# Mutating a minibinder against a Bacillota DUF1653 protein

The target is a DUF1653 domain-containing protein from Bacillota, and the sequence used here may be just one domain of it.

Target sequence: MDELEERKIELRNHKGRMVRHYKNKEYIILDIALHTETEEELVIYKALYGECGVFARPIDMFVSEISTEMDLENSQKWRFELI

The binder is a helical miniprotein of 83 residues.

Starting binder: MLTPEERNLLESRNLARERVQNPDGGDPEEVIRYLRLYAFAASRFASAIAGRDPRTARKYAEQAGRISRRAAELQREYEEENQ

The two are predicted to dock like this:
């Protein structure tokens, strides 16, 4: 089982959970939707700042690690981190 | 027994309630946003458990209604002050 698939399975158990983007912005996971045209899964989430918009992001992008050699803190291993 | 989603929604509701009760800097827009998240998470929790525990579902649905009205009231007051 590859690690990204494990993260996708784990993510499905976190609907309703607050998450933090690596730029310190907060969101709540609402659902995981299927895009009928592309057949990819989209994470639906709501911002907890500004206009509190609702966004969709491909699940692969959502679960991808934020890995940079320049990240001195390394406090954010995922593109979104569960809180 | 709560499902993972139900537990997550309660945790998100609790975080939102705490942010409303202990606001940093007293920013009224932030308080309104967390009141809306509080009501939103409580409402989703109520919907998620309605089939198994309708009494608890009603309790949280009523709470969501009260908090939602409080948020709308504050929004109206904020807009009037900023004319």
């Amino acid at each position: 089982m590859d690690e990204l698939e494990e993260r996708k399975i784990e993510l499905r158990n976190h609907k309703g959970r607050m998450v933090r983007h690596y730029k310190n912005k907060e969101y709540i996971i609402l659902d995981i939707a299927l895009h009928t045209e592309t057949e990819e899964e989209l994470v639906i989430y709501k911002a907890l700042y500004g206009e509190c918009g609702v966004f969709a992001r491909p699940i692969d992008m959502f679960v991808s690690e934020i890995s940079t050699e320049m990240d001195l803190e390394n406090s954010q291993k995922w593109r979104f981190e569960l809180i | 027994m709560l499902t993972p989603e139900e537990r997550n929604l309660l945790e998100s509701r609790n975080l939102a309630r705490e942010r409303v009760q202990n606001p940093d800097g007293g920013d009224p827009e932030e308080v309104i946003r967390y009141l809306r998240l509080y009501a939103f998470a409580a409402s989703r929790f109520a919907s998620a458990i309605a089939g198994r525990d309708p009494r608890t579902a009603r309790k949280y649905a009523e709470q969501a209604g009260r908090i939602s009205r409080r948020a709308a009231e504050l929004q109206r007051e904020y807009e009037e002050e900023n004319q």

The site on the target is largely strand and loop. A short helical stretch at N13 and H14 leads through K15 into a strand carrying G16, R17, M18 and R20. Further strand residues include E26, I28, L30 and K46, and a loop supplies L48, Y49, G50 and C52. The binder's first helix lies along the N13 to M18 stretch and reaches E26, while its second covers I28, L30 and part of the loop.

All the structures here are predicted, and every verdict on binding is computed from them, with nothing measured. Each variant is compared with the reference, the best design up to that point. Mutations always refer to the binder.

## A41V

A41, on the binder's second helix, has no consistent contact with the target. The predicted effect of A41V on binding is strongly favorable, and this variant becomes the reference.

The valine just grazes target I28. That is little contact for so large a gain, but the added methyl groups plausibly begin to fill a hydrophobic gap that alanine leaves open.

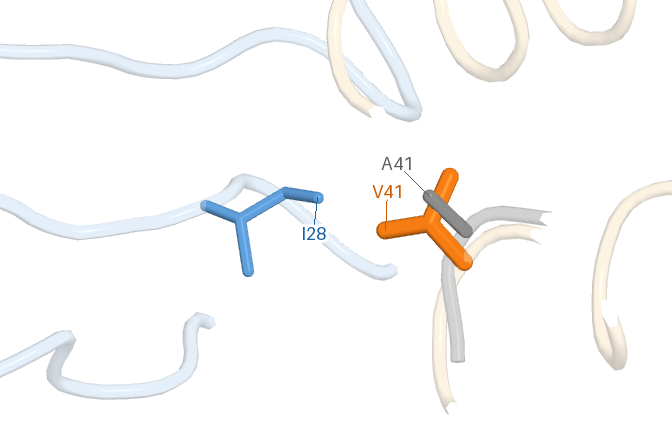
A41V beside target I28, with the old side chain in gray, the new one in orange and the target's residues in blue. Throughout, dashed lines are the polar contacts of just the one model drawn; the description keeps to bonds found in a majority of the models.

## F40Y

Next door, binder F40 rests against target L30 and K46. The modelled outcome of F40Y for engagement of the target is a loss, so phenylalanine stays.

Tyrosine keeps L30 but gives up K46. Binder L37 also loses target M18, and binder R44 its packing against L30, though binder N8 picks up target H14. The hydroxyl may be awkward to accommodate, shifting the ring and the helix with it.

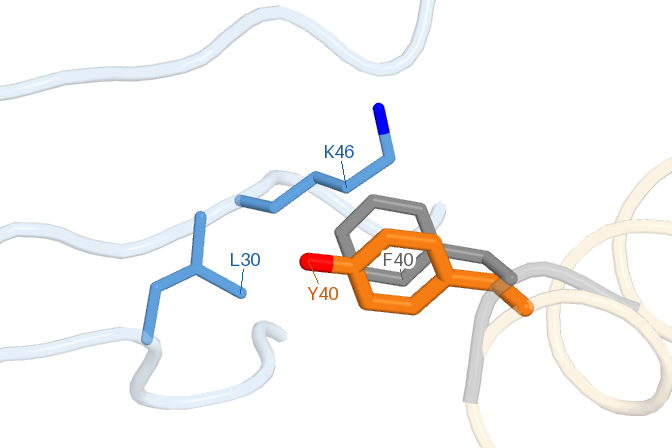
F40Y with target L30 and K46.

## L37Y

Binder L37, on the second helix, sits among the target's hydrophobic M18, I28 and L48. With L37Y, predicted affinity falls sharply, and the mutation is dropped.

The variant cannot be placed reliably on the target, so its contacts are unknown. A long, rigid ring with a polar tip is probably a poor fit for a space that suits leucine.

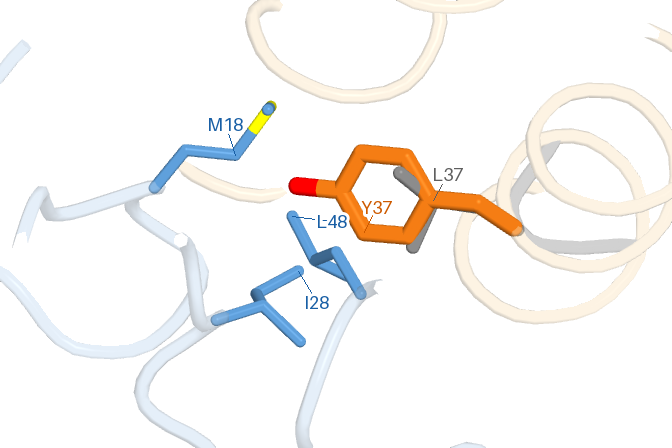
L37Y superimposed on the reference pose, with target M18, I28 and L48.

## E5D

Near the start of the first helix, binder E5 lies against target K15. Shortening it to aspartate is computed to weaken binding relative to the reference, and glutamate is kept.

D5 nevertheless forms a salt bridge with K15. Binder E11 gains another with target R17, and binder N8 and L15 reach target H14 and I83. Meanwhile, binder L9, S12 and F40 lose touch with target G16, M18 and K46, respectively. My reading is that the binder shifts, and the exposed ion pairs do not repay the lost packing.

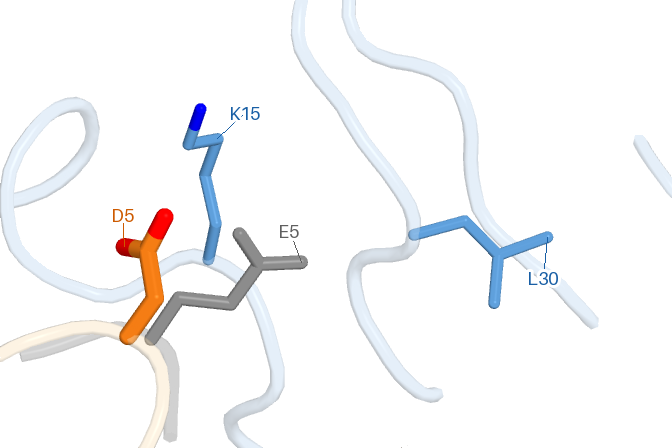
E5D with target K15 and L30.

## P4N

Binder P4, also on the first helix, only brushes target N13. P4N is likely a wash for predicted binding, and the reference is unchanged.

Asparagine touches N13 just as lightly, and binder N8 adds a contact with target H14. This position seems too peripheral for the exchange to matter.

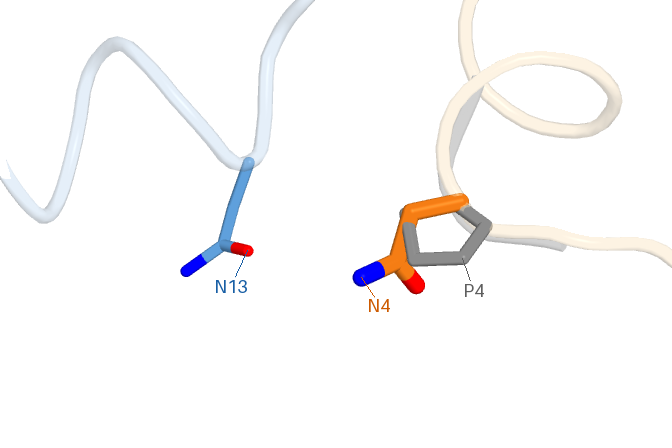
P4N beside target N13.

## N8F

Binder N8, on the first helix, hydrogen bonds to the backbone of target N13 and K15 and nestles against G16 and R17. The computed effect of N8F is severely detrimental, and it is not carried forward.

No dependable binding mode emerges. Phenylalanine cannot make those hydrogen bonds, and its ring probably crowds the target's main chain.

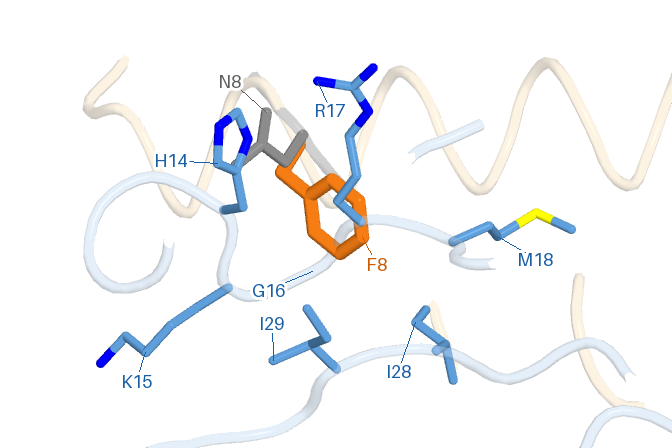
N8F overlaid on the reference pose, with nearby target residues including K15, G16 and R17.

## N8Q

Glutamine keeps the amide with which binder N8 meets the backbone of target N13 and K15, but adds a methylene. The predicted outcome of N8Q is a heavy loss, so asparagine remains.

The binder's placement is again uncertain. Having an amide is apparently not enough: hydrogen bonds to a backbone are demanding about distance and angle, and the longer side chain probably overshoots.

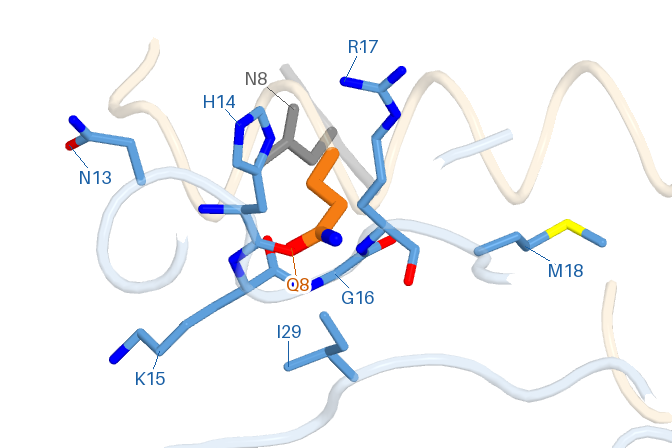
N8Q overlaid on the reference pose, with the target's N13 to M18 stretch.

## N8R

N8R puts a long, cationic side chain where the binder's asparagine meets the target from N13 to R17. Modelled affinity drops steeply, and the reference stands.

There is no trustworthy complex to inspect. Arginine can donate hydrogen bonds, but it is presumably too long here, and target K15 and R17 may also disfavor its charge.

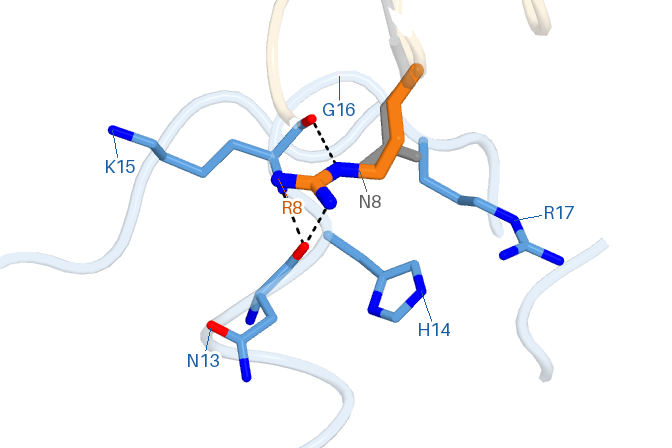
N8R with target residues N13 to R17.

## L9Q

Binder L9, on the first helix, lies over target G16. Predicted binding deteriorates greatly with L9Q, and leucine is retained.

The model finds no convincing way to dock this variant. Glycine leaves the target's backbone open to close approach, and leucine may provide a nonpolar cover that flexible, polar glutamine cannot.

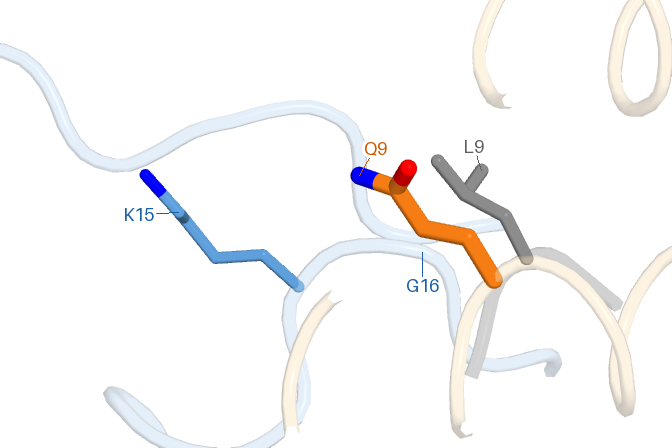
L9Q superimposed on the reference pose, with target K15 and G16.

## R19E

Further along the first helix, binder R19 forms a salt bridge with target E26, while sitting close to the like charge of target R20. R19E is likely a major setback for predicted binding and is set aside.

E19 finds no lasting partner, not even R20. Binder R33 loses target C52, and binder L37 loses target I28. Reversing the charge probably turns attraction to E26 into repulsion, with consequences that reach the second helix.

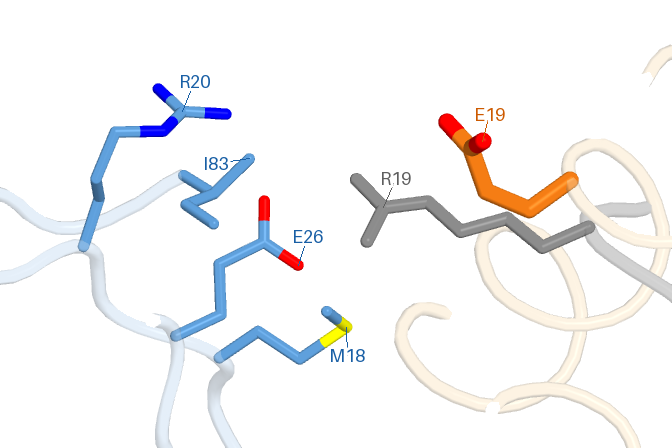
R19E with target M18, R20, E26 and I83.

## R19S

Serine leaves the same binder position, beside target E26 and R20, small and uncharged. The modelled effect of R19S is detrimental, and arginine stays.

S19 makes no persistent contact, and binder L37 again loses target I28. The penalty is milder than for glutamate, which fits the idea that losing the salt bridge costs something and facing E26 with an acid costs more.

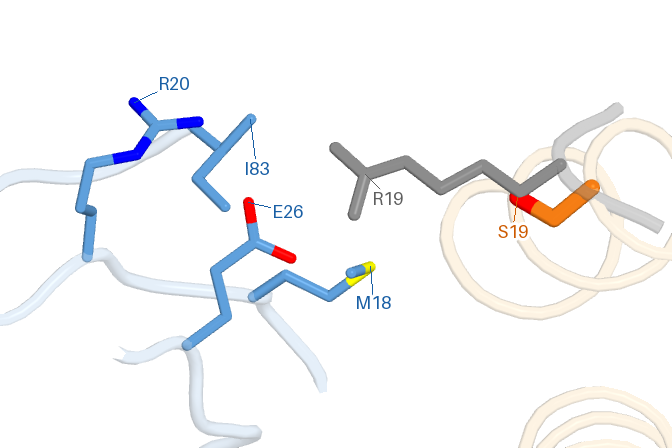
R19S with target M18, R20, E26 and I83.

## S12Y

Binder S12, on the first helix, hydrogen bonds to the backbone of target G16 and touches M18. For S12Y, the computed outcome is a large loss, leaving the reference as it is.

The predicted arrangement is too uncertain to read. Tyrosine retains a hydroxyl but carries it much farther out, on a ring that likely has no room between helix and strand.

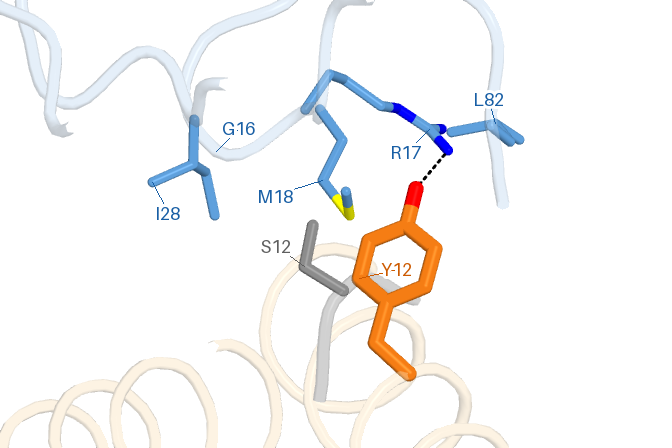
S12Y with nearby target residues including G16, R17 and M18.

## F40T

F40T replaces the binder's ring against target L30 and K46 with a small, polar, branched side chain. Predicted affinity falls a long way, and the variant is discarded.

It has no well-defined position on the target. Threonine probably cannot cover the surface that phenylalanine does. Taken with F40Y, this suggests a preference for a large, wholly nonpolar side chain.

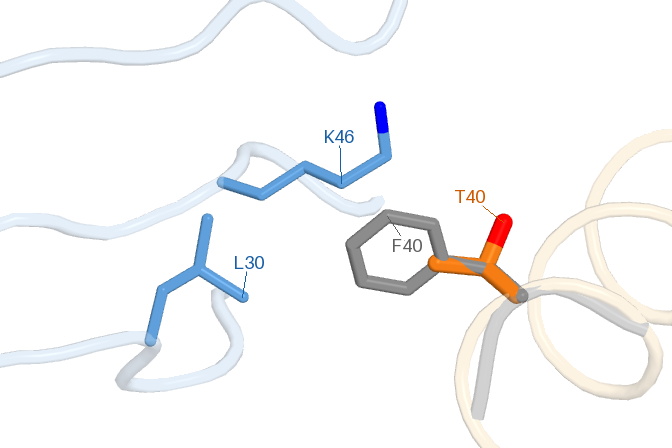
F40T overlaid on the reference pose, with target L30 and K46.

## S12R

Arginine now takes the place of binder S12, next to target G16 and M18. Binding is expected to be much weaker than for the reference, so serine is kept.

This variant also fails to settle into a credible complex. Arginine and tyrosine differ chemically but are both large, which points to lack of space and loss of the short backbone hydrogen bond as shared problems.

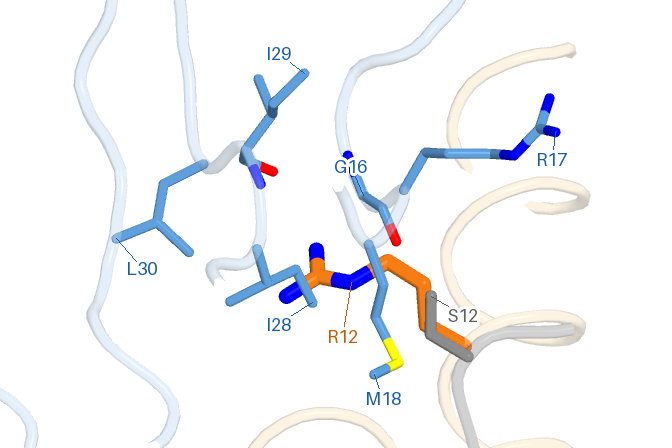
S12R superimposed on the reference pose, with nearby target residues including G16, R17 and M18.

## N8Y

N8Y offers a ring and a hydroxyl in place of the binder amide that bonds to the backbone of target N13 and K15. It is predicted to be a serious setback and is not adopted.

Its docking remains unresolved. Phenylalanine, glutamine, arginine and tyrosine are all larger than asparagine and all fare badly, so the position seems to need a short polar group of precise reach.

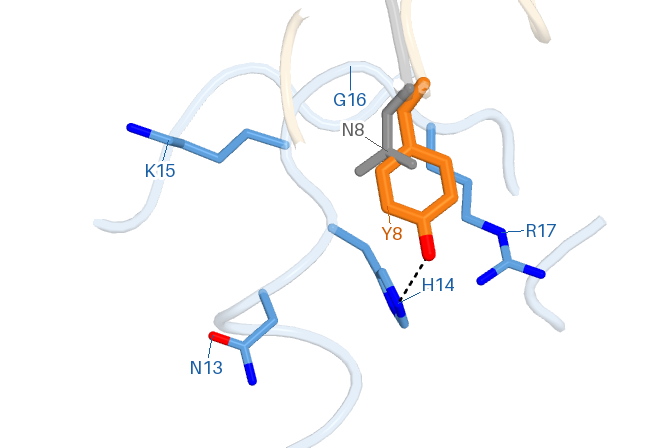
N8Y with target residues N13 to R17.

## R33E

Binder R33, on the second helix, leans against Y49 and C52 in the target's loop. The predicted effect of R33E is strongly unfavorable, and the reference is unchanged.

No reliable pose is obtained. R33 has no salt bridge with the target to lose, so the cause may be glutamate's shorter reach, or its poorer match to an aromatic ring and nearby backbone carbonyls.

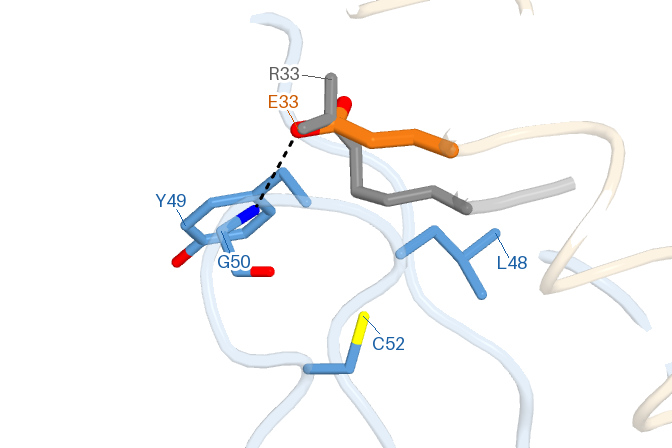
R33E with target L48, Y49, G50 and C52.

## E5K

E5K reverses the charge of the binder residue lying against target K15. The modelled outcome is a severe loss, and glutamate remains.

The binder can no longer be positioned with confidence. Repulsion between the lysines is a reasonable guess. Since aspartate also does worse than glutamate, both charge and length appear to matter.

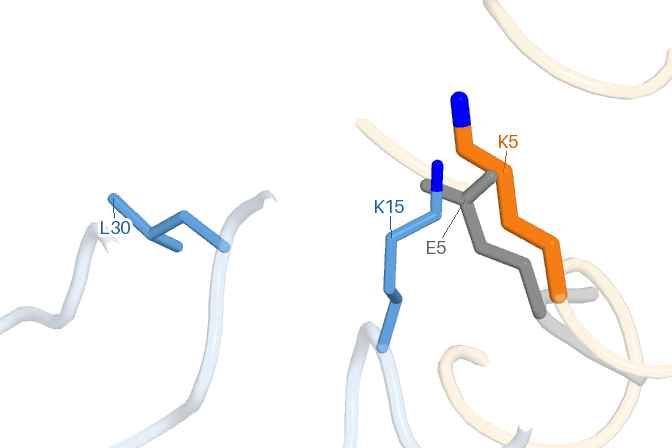
E5K overlaid on the reference pose, with target K15 and L30.

## V41I

Binder V41, carried forward from A41V, makes only glancing contact with target I28. With V41I, predicted affinity rises greatly, and this variant becomes the reference.

Isoleucine sits firmly against I28. Binder L37 trades target M18 and I28 for K46 and C52, and binder R33 gains a hydrogen bond to the backbone of target G50. Binder Y34 loses its hydrogen bond to target E26. The extra carbon seems to fill the gap at I28 and let the second helix settle toward the loop.

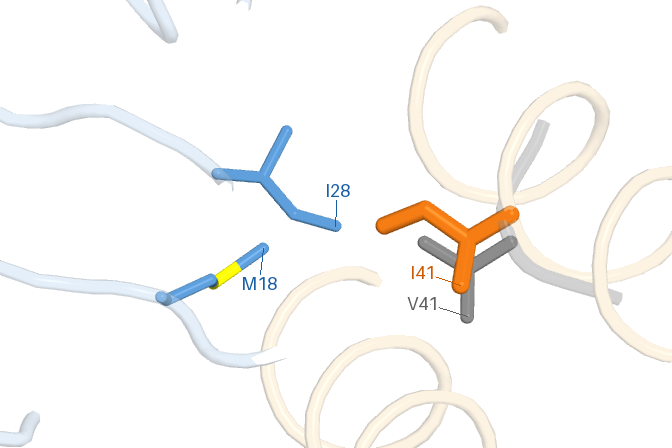
V41I with target M18 and I28.

## The resulting design

The best design overall differs from the start only by A41I, reached through valine. It is predicted to bind far better than the starting binder, and its modelled interface is a confident one.

Final binder: MLTPEERNLLESRNLARERVQNPDGGDPEEVIRYLRLYAFIASRFASAIAGRDPRTARKYAEQAGRISRRAAELQREYEEENQ

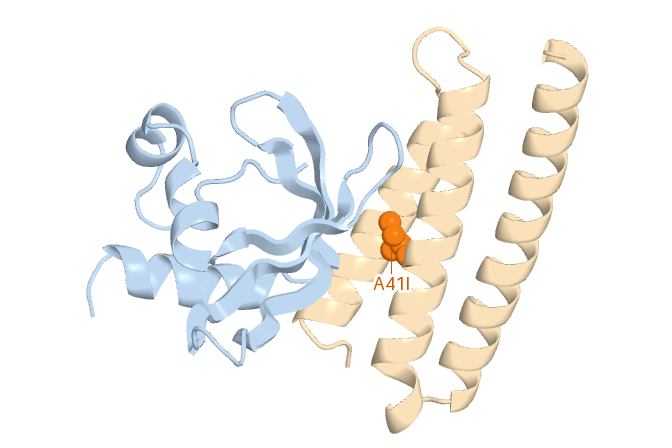
The final complex, with the target in pale blue, the binder in pale orange and the side chain that differs from the start as orange spheres.

## What this target wants from a binder

On the binder's first helix, the predictions favor short polar side chains that reach the target's backbone: N8 for target N13 and K15, and S12 for G16. Every larger replacement tried at these positions fares badly. They also favor binder E5 beside target K15, L9 over G16, and R19 paired with E26. Binder L15 covers target M18 but is untested, and position 4 tolerates asparagine as well as proline.

On the second helix, the predictions favor closely fitted hydrophobic side chains. Position 41 prefers isoleucine to valine, and valine to alanine, against target I28. Binder L37 suits the surface formed by target K46, L48 and C52, and F40 suits L30 and K46. Binder R33 holds the Y49 to C52 loop, while the untested R44 lies against target L30 and hydrogen bonds to its backbone.

The models argue against bulk at binder positions 8 and 12, polar substitutions at 9, 37 and 40, and charge reversals at 5, 19 and 33. A new salt bridge does not ensure better predicted binding if packing is lost elsewhere. The gains in these predictions come from enlarging a nonpolar side chain that falls short of a hydrophobic neighbor on the target.